Nanobody substitutions against an HTH arsR-type domain-containing protein

Target, an HTH arsR-type domain-containing protein: MSIMQIASALSSETRLKLIRIISNNQLSAVEAFKIYNKTYNEKKHRETIYRELEILVKSNILNKSYLKNKKKIVYELVSEKIIFDLLKNQIEFKKR

Starting nanobody, numbered sequentially like the target: EVQLVESGGGLVQAGGSLRLSCVASGITIGGDTLAWYRQPPGNERDWVATINSKGSAYADSVKGRFTVSRDNAKNTLYLQMNSLEPEDTATYYCWDVDADIWGQGTLVTVSS

Structure prediction before any mutation:
Amino acid sequence: MSIMQIASALSSETRLKLIRIISNNQLSAVEAFKIYNKTYNEKKHRETIYRELEILVKSNILNKSYLKNKKKIVYELVSEKIIFDLLKNQIEFKKR
Amino acid sequence: EVQLVESGGGLVQAGGSLRLSCVASGITIGGDTLAWYRQPPGNERDWVATINSKGSAYADSVKGRFTVSRDNAKNTLYLQMNSLEPEDTATYYCWDVDADIWGQGTLVTVSS
Repeated sequence: MSIMQIASALSSETRLKLIRIISNNQLSAVEAFKIYNKTYNEKKHRETIYRELEILVKSNILNKSYLKNKKKIVYELVSEKIIFDLLKNQIEFKKR
Repeated sequence: EVQLVESGGGLVQAGGSLRLSCVASGITIGGDTLAWYRQPPGNERDWVATINSKGSAYADSVKGRFTVSRDNAKNTLYLQMNSLEPEDTATYYCWDVDADIWGQGTLVTVSS
């Protein structure tokens, strides 16, 4: 996972907003979609929010998992902090 | 009938505290994703906080001052508001996101 890939994933107002509403919680794509549109008074399509969440998963900013007891897929932050070491071209995901 | 009813709003001086309640009837809020929003006079609804069985999240403007919680036995969602500021003046609404049901709101006025 490169610094460029992570920086690109974070270079979206929509994706930064999704990170904020997820915070220290686990949300399904439907829940994130409902909360996003209500919070920011936007009319994003459900598939747009799903695509943005998947971009964040692909860049290892979010993780997704299956909750057996709720029979749904949920998204959560991998970590609260990402540390970029520019000279070593390395990334550290730091837990809280 | 399915309802969410907010209460606990009122007039409070800056620096004060209030606890809002949102009581559900006709549904069990259990592990649902629940939220508090507020609507300042003449403005759109703003997100305040979200809670479910896995955690909670807060808007930056209230982080550290407000705490969302619930009591499943009482089928009630709470919002503890501390260190209130005039900018917190709004009608506060609860929302059961999973059921897509809103309360009617409770007015909070914070005076300087």

All structures and effects here came from a prediction model's assessment of the interface, and none was confirmed by experiment.

The first variant, p.Ser56Ala in CDR2, was predicted to bind more weakly than the starting design. Serine and alanine both only grazed the target's loop residues Asn24 and Asn25. Elsewhere, the binder's Trp47 lost its packing against target Arg20 and Ile21, and its Lys54 came away from target Leu67. The hydroxyl may have helped position CDR2, and the serine stayed.

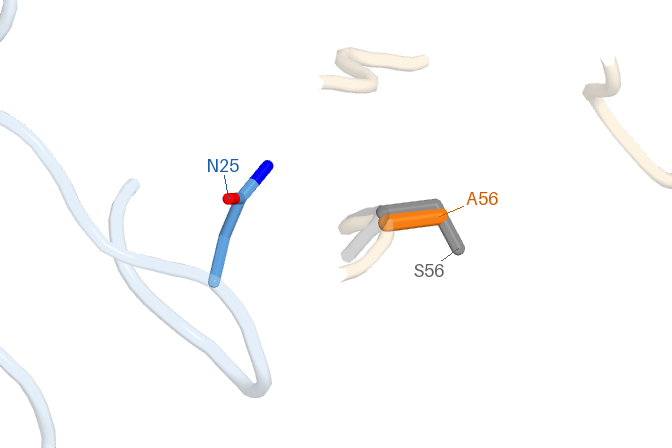
Position 56 in p.Ser56Ala beside target Asn25, with the old side chain gray, the new one orange and target residues blue. Each close-up shows one of several predicted models, with close polar atoms joined by dashes; the text goes by what most predictions agree on, which may be fewer bonds.

With p.Ser53Ala/p.Gly55Asn, computed binding went down sharply. Binder Ser53 had lain at the edge of target Lys70, and the backbone of Gly55 had hydrogen-bonded to target Asn25. The model could not place this variant reliably, so neither new contacts nor the responsible substitution could be identified.

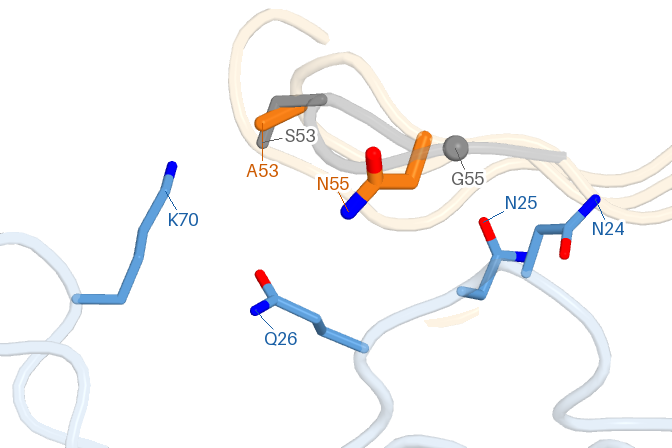
The p.Ser53Ala/p.Gly55Asn substitutions with target Asn24, Asn25, Gln26 and Lys70.

For p.Gly55Asp/p.Ser56Thr, the predicted effect was strongly negative, and no dependable binding mode emerged. The pair put a charge and a branched side chain where small residues had faced target Asn24 and Asn25, and either could have disturbed the fit.

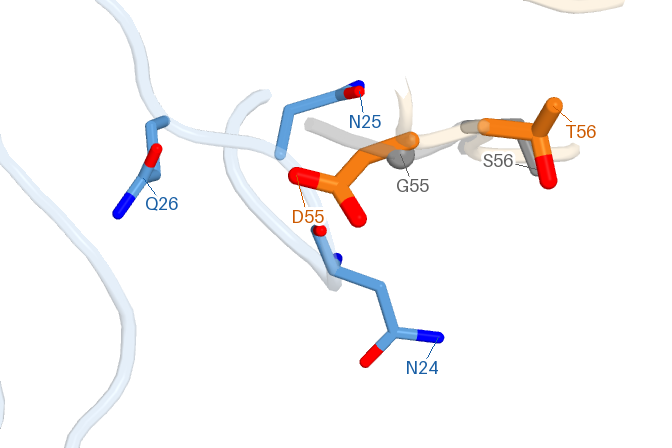
The p.Gly55Asp/p.Ser56Thr substitutions next to target Asn24, Asn25 and Gln26.

On its own, p.Gly55Thr was far inferior to the starting design by the score. Replacing the glycine that bonded to target Asn25 was enough to leave the complex uncertain. Glycine fits tight spaces and adopts backbone angles that other residues resist, and either property could have mattered here.

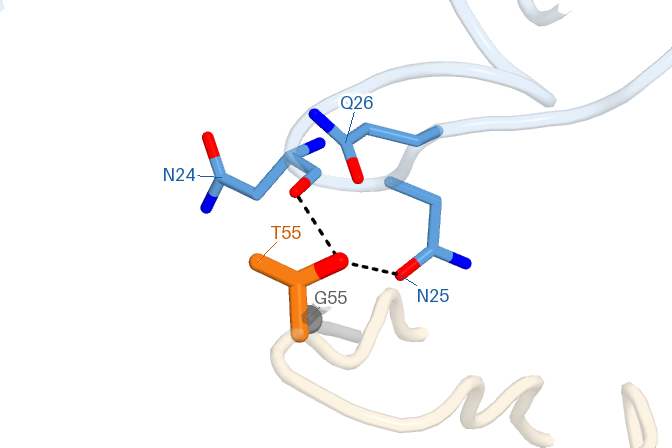
The p.Gly55Thr substitution facing target Asn24, Asn25 and Gln26.

Predicted binding was reduced by p.Ala57Thr. The CDR2 alanine had brushed target Ile21, Ile22 and Ser23, whereas threonine packed against Ser23. Binder Lys54 gained packing with target Asn25 and a salt bridge to Glu76, and binder Asp98 gained a backbone hydrogen bond to target Lys34. In the framework, however, Glu44 left target Asn41, and Trp47 left Arg20 and Ile21. The bulkier residue probably shifted the nanobody at the framework's expense, and alanine was retained.

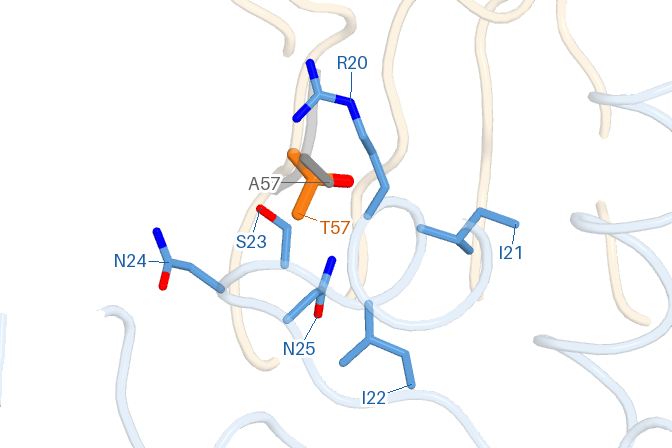
The p.Ala57Thr substitution alongside the target stretch from Arg20 to Asn25.

The p.Asn52Ile/p.Asp98Tyr variant was predicted to bind much more weakly. Binder Asn52 had hydrogen-bonded to target Asn25 and the backbone of Gln26, which an isoleucine side chain cannot do. In CDR3, tyrosine removed a negative charge near target Glu31 but added considerable bulk. Losing the asparagine was a plausible cause, though the pair was never separated and gave no trustworthy structure.

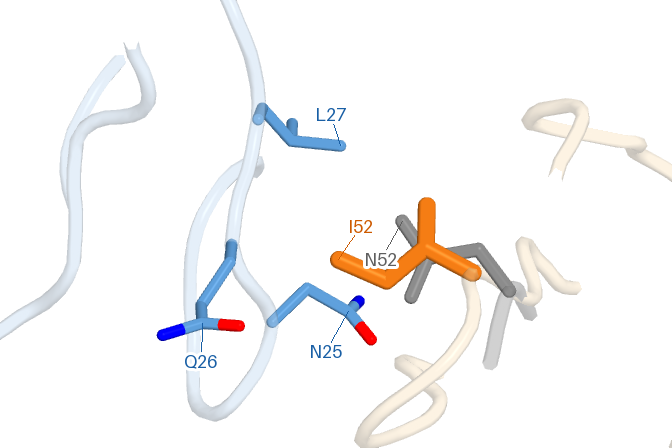
The p.Asn52Ile substitution with target Asn25, Gln26 and Leu27.

Computed binding fell steeply with p.Thr50Arg/p.Gly55Ala. Binder Thr50 had made only glancing contact with target Asn25 and Ile35, and a long, charged arginine might have crowded that spot. The variant also lacked Gly55, however, and its placement was too uncertain to assign blame.

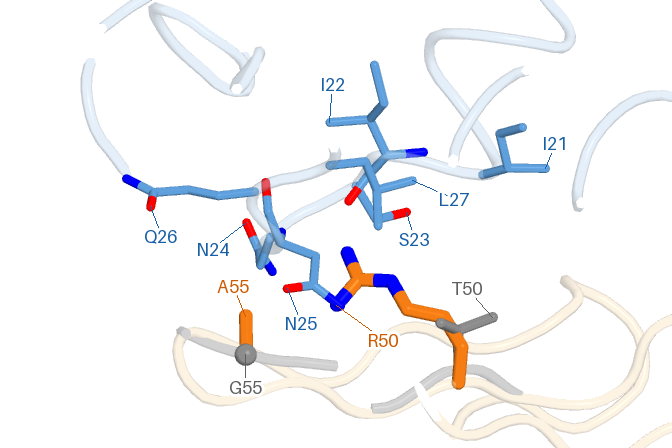
The p.Thr50Arg/p.Gly55Ala variant laid onto the earlier design's pose, with target Ile21 through Leu27.

With p.Asp32Asn/p.Asp98Asn, computed binding went up, and this variant became the current lead. Binder Asp98 had sat close to the similarly charged target Glu31, whereas Asn98 hydrogen-bonded to it. An amide keeps roughly the shape of aspartate while dropping the charge and adding a hydrogen-bond donor. Position 32 in CDR1 had no consistent target contact before or after. That made position 98 the likelier contributor, although neither substitution was tested alone.

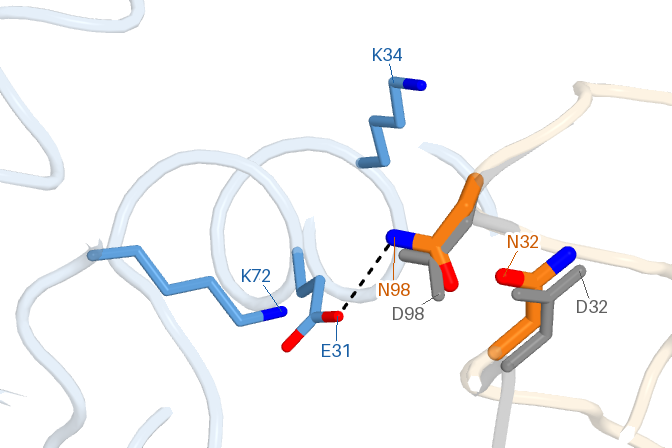
The p.Asp32Asn/p.Asp98Asn substitutions with target Glu31, Lys34 and Lys72.

Added to the current lead, p.Ser56Asn was predicted to bind more tightly and was carried forward. Where serine had only skimmed the target loop, Asn56 formed a backbone-to-backbone hydrogen bond with target Asn24. Since this bond involved the main chain, the side chain presumably helped indirectly by influencing the shape of CDR2.

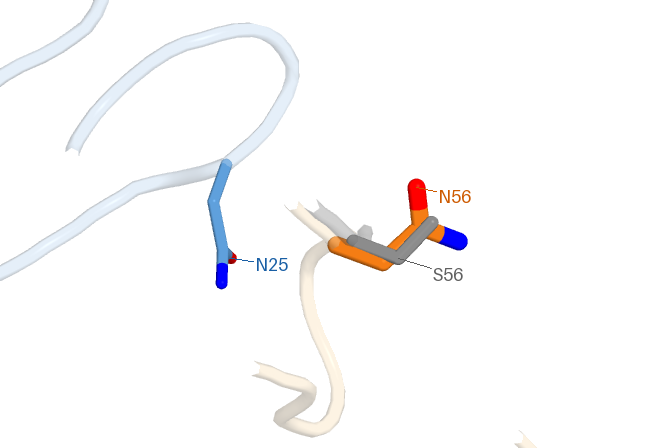
The p.Ser56Asn substitution beside target Asn25.

The p.Ser53Gln/p.Gly55Asp variant was far inferior to the current lead by the score, with no credible docked arrangement. Glutamine lengthened the side chain near target Lys70, while aspartate replaced the glycine bonded to target Asn25. Given the earlier result with threonine, losing the glycine could have accounted for the drop.

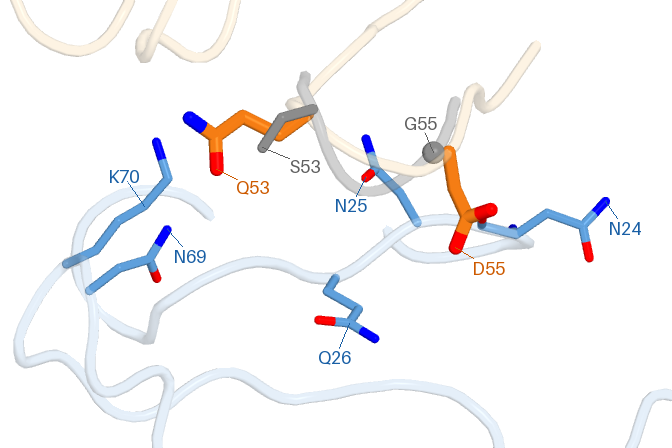
The p.Ser53Gln/p.Gly55Asp variant overlaid on the earlier design's pose, with target Asn24, Asn25, Gln26, Asn69 and Lys70.

Predicted binding was essentially unchanged by p.Ser53Asp, so the current lead stood. Aspartate turned serine's marginal contact with target Lys70 into a salt bridge. Such a pairing can gain little, because both charges must give up favorable interactions with water, and that may have happened here.

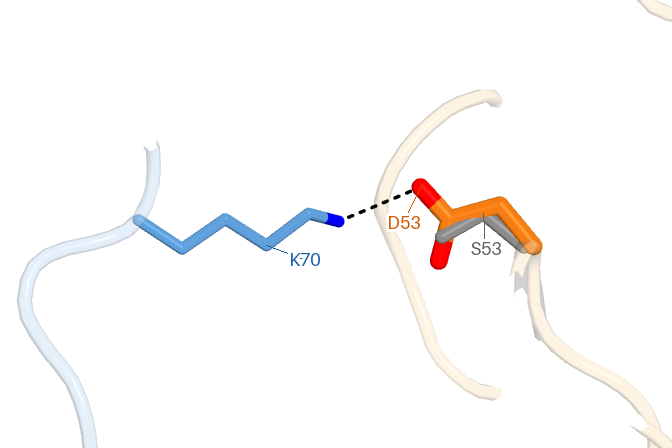
The p.Ser53Asp substitution with target Lys70.

For p.Ser53Asp/p.Lys54Arg, the predicted effect was positive, and both substitutions entered the current lead. Binder Asp53 again paired with target Lys70. Arg54 kept the lysine's packing against target Gln26 and Leu67, adding a hydrogen bond to the Gln26 backbone and a salt bridge to Glu31. Arginine's broad guanidinium group can serve several partners at once. It also lay near the positive target Lys70, a repulsion that Asp53 may have eased. Since aspartate alone had been neutral, arginine appeared to make the difference, though it was never tried without Asp53.

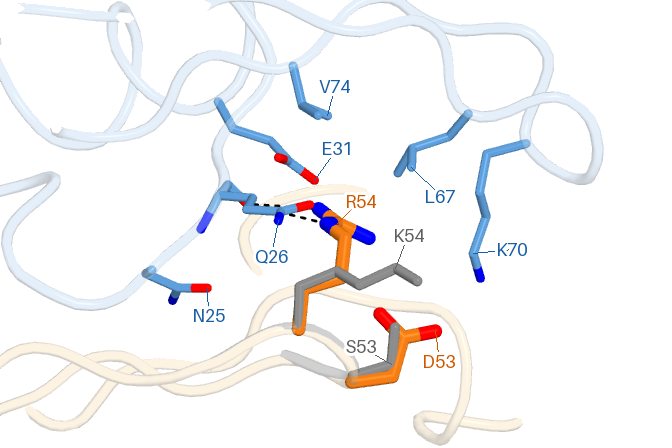
The p.Ser53Asp/p.Lys54Arg substitutions among target Asn25, Gln26, Glu31, Leu67, Lys70 and Val74.

Predicted binding was greatly reduced by p.Gly55Arg/p.Ala57Gly, and the model found no convincing complex. A large side chain replaced the glycine at target Asn25, and position 57 lost the methyl group that had lightly touched target Arg20 through Ser23. Crowding at position 55 was the more obvious suspect, but extra flexibility at 57 could have contributed.

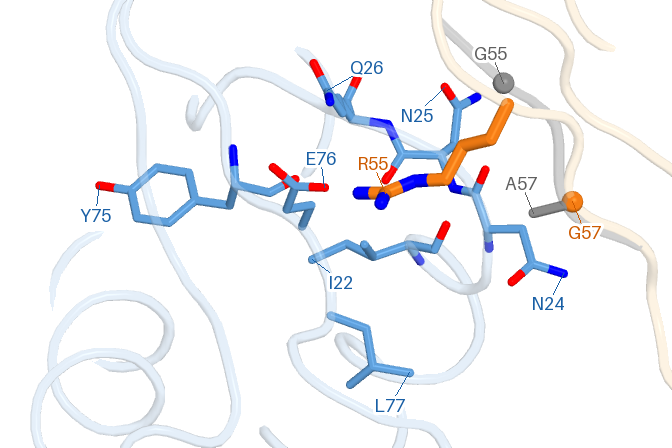
The p.Gly55Arg/p.Ala57Gly variant superimposed on the earlier design's pose, with target Ile22, Asn24 through Gln26, and Tyr75 through Leu77.

With p.Asn56His, computed binding stayed about level, and asparagine was kept. In the current lead, the Asn56 backbone bonded to the backbones of target Asn24 and Asn25, while histidine made only faint contact with Ser23, Asn24 and Asn25. The contacts did not explain the tie, which suggested that those bonds were not essential.

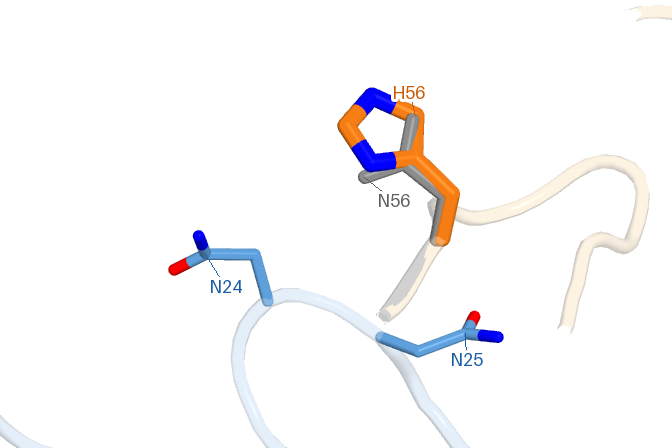
The p.Asn56His substitution near target Asn24 and Asn25.

By itself, p.Gly55Asn was predicted to bind far more weakly than the current lead. The glycine's hydrogen bond to target Asn25 gave way to an unresolved binding mode. Asparagine often stands in for glycine in turns, so this hinted that space mattered as well as backbone angles.

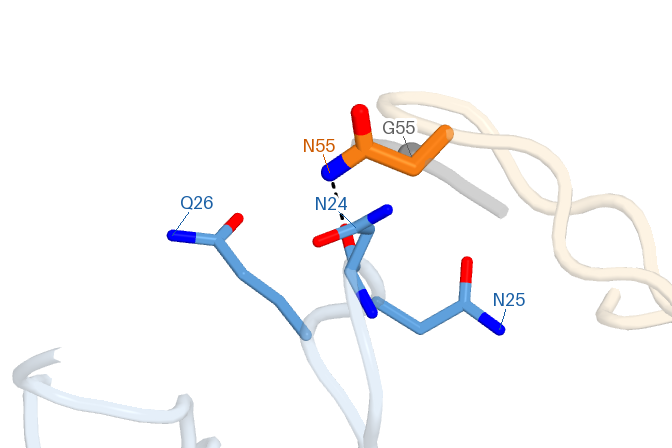
The p.Gly55Asn substitution against target Asn24, Asn25 and Gln26.

The predicted effect of p.Gly55Ala was strongly negative. Alanine kept the backbone hydrogen bond to target Asn25 and also packed against that residue. However, binder Asn56 lost its backbone bond to target Asn24, binder Trp47 separated from target Ile21, and binder Arg54 moved away from target Lys70. That last change relieved a like-charge contact, but a single methyl group was apparently enough to displace the wider interface.

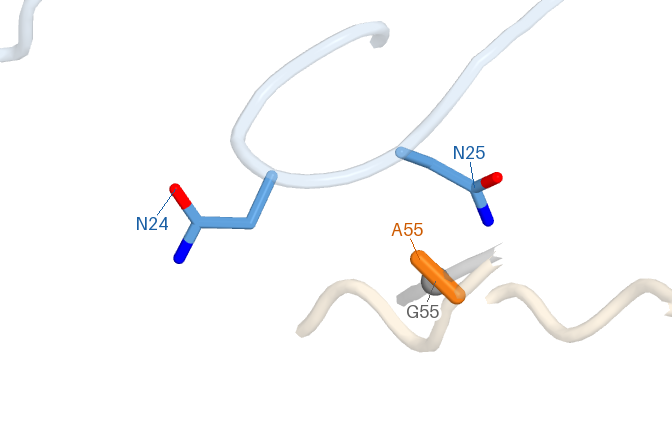
The p.Gly55Ala substitution with target Asn24 and Asn25.

The best design overall carried p.Asp32Asn/p.Ser53Asp/p.Lys54Arg/p.Ser56Asn/p.Asp98Asn. It had a confidently modelled interface and was predicted to bind much more tightly than the starting nanobody.

Final sequence: EVQLVESGGGLVQAGGSLRLSCVASGITIGGNTLAWYRQPPGNERDWVATINDRGNAYADSVKGRFTVSRDNAKNTLYLQMNSLEPEDTATYYCWDVNADIWGQGTLVTVSS

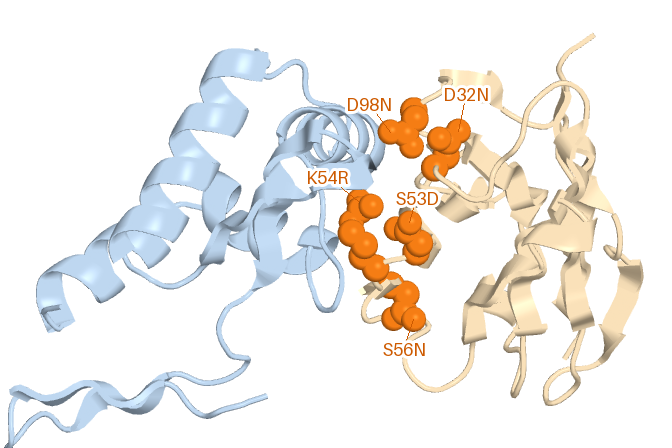
The whole final complex, with the target pale blue, the binder pale orange and side chains that differ from the start as orange spheres.

The predictions favored a close, hydrogen-bonded fit between CDR2 and the target's Asn24 to Gln26 loop. The clearest requirement was glycine at binder position 55, supported by asparagine at 52, asparagine or histidine at 56 and a small alanine at 57. Around target Glu31, they favored hydrogen-bond donors and positive charge, supplied by binder Thr33, Asn98 and Arg54. Target Lys70 was met by the binder's Gly31 backbone and by Asp53, which paid off only together with Arg54.

The remaining interface relied largely on aromatic and hydrophobic side chains that were never varied. Binder Tyr37, Trp47, Trp95, Val97 and Trp102 covered the helical target residues Ile21, Lys34, Ile35, Lys38 and Thr39, while binder Glu44 hydrogen-bonded to target Asn41. The predictions argued against any side chain at position 55, probably against an acidic residue facing target Glu31, and against local gains that pulled Trp47 away from target Ile21.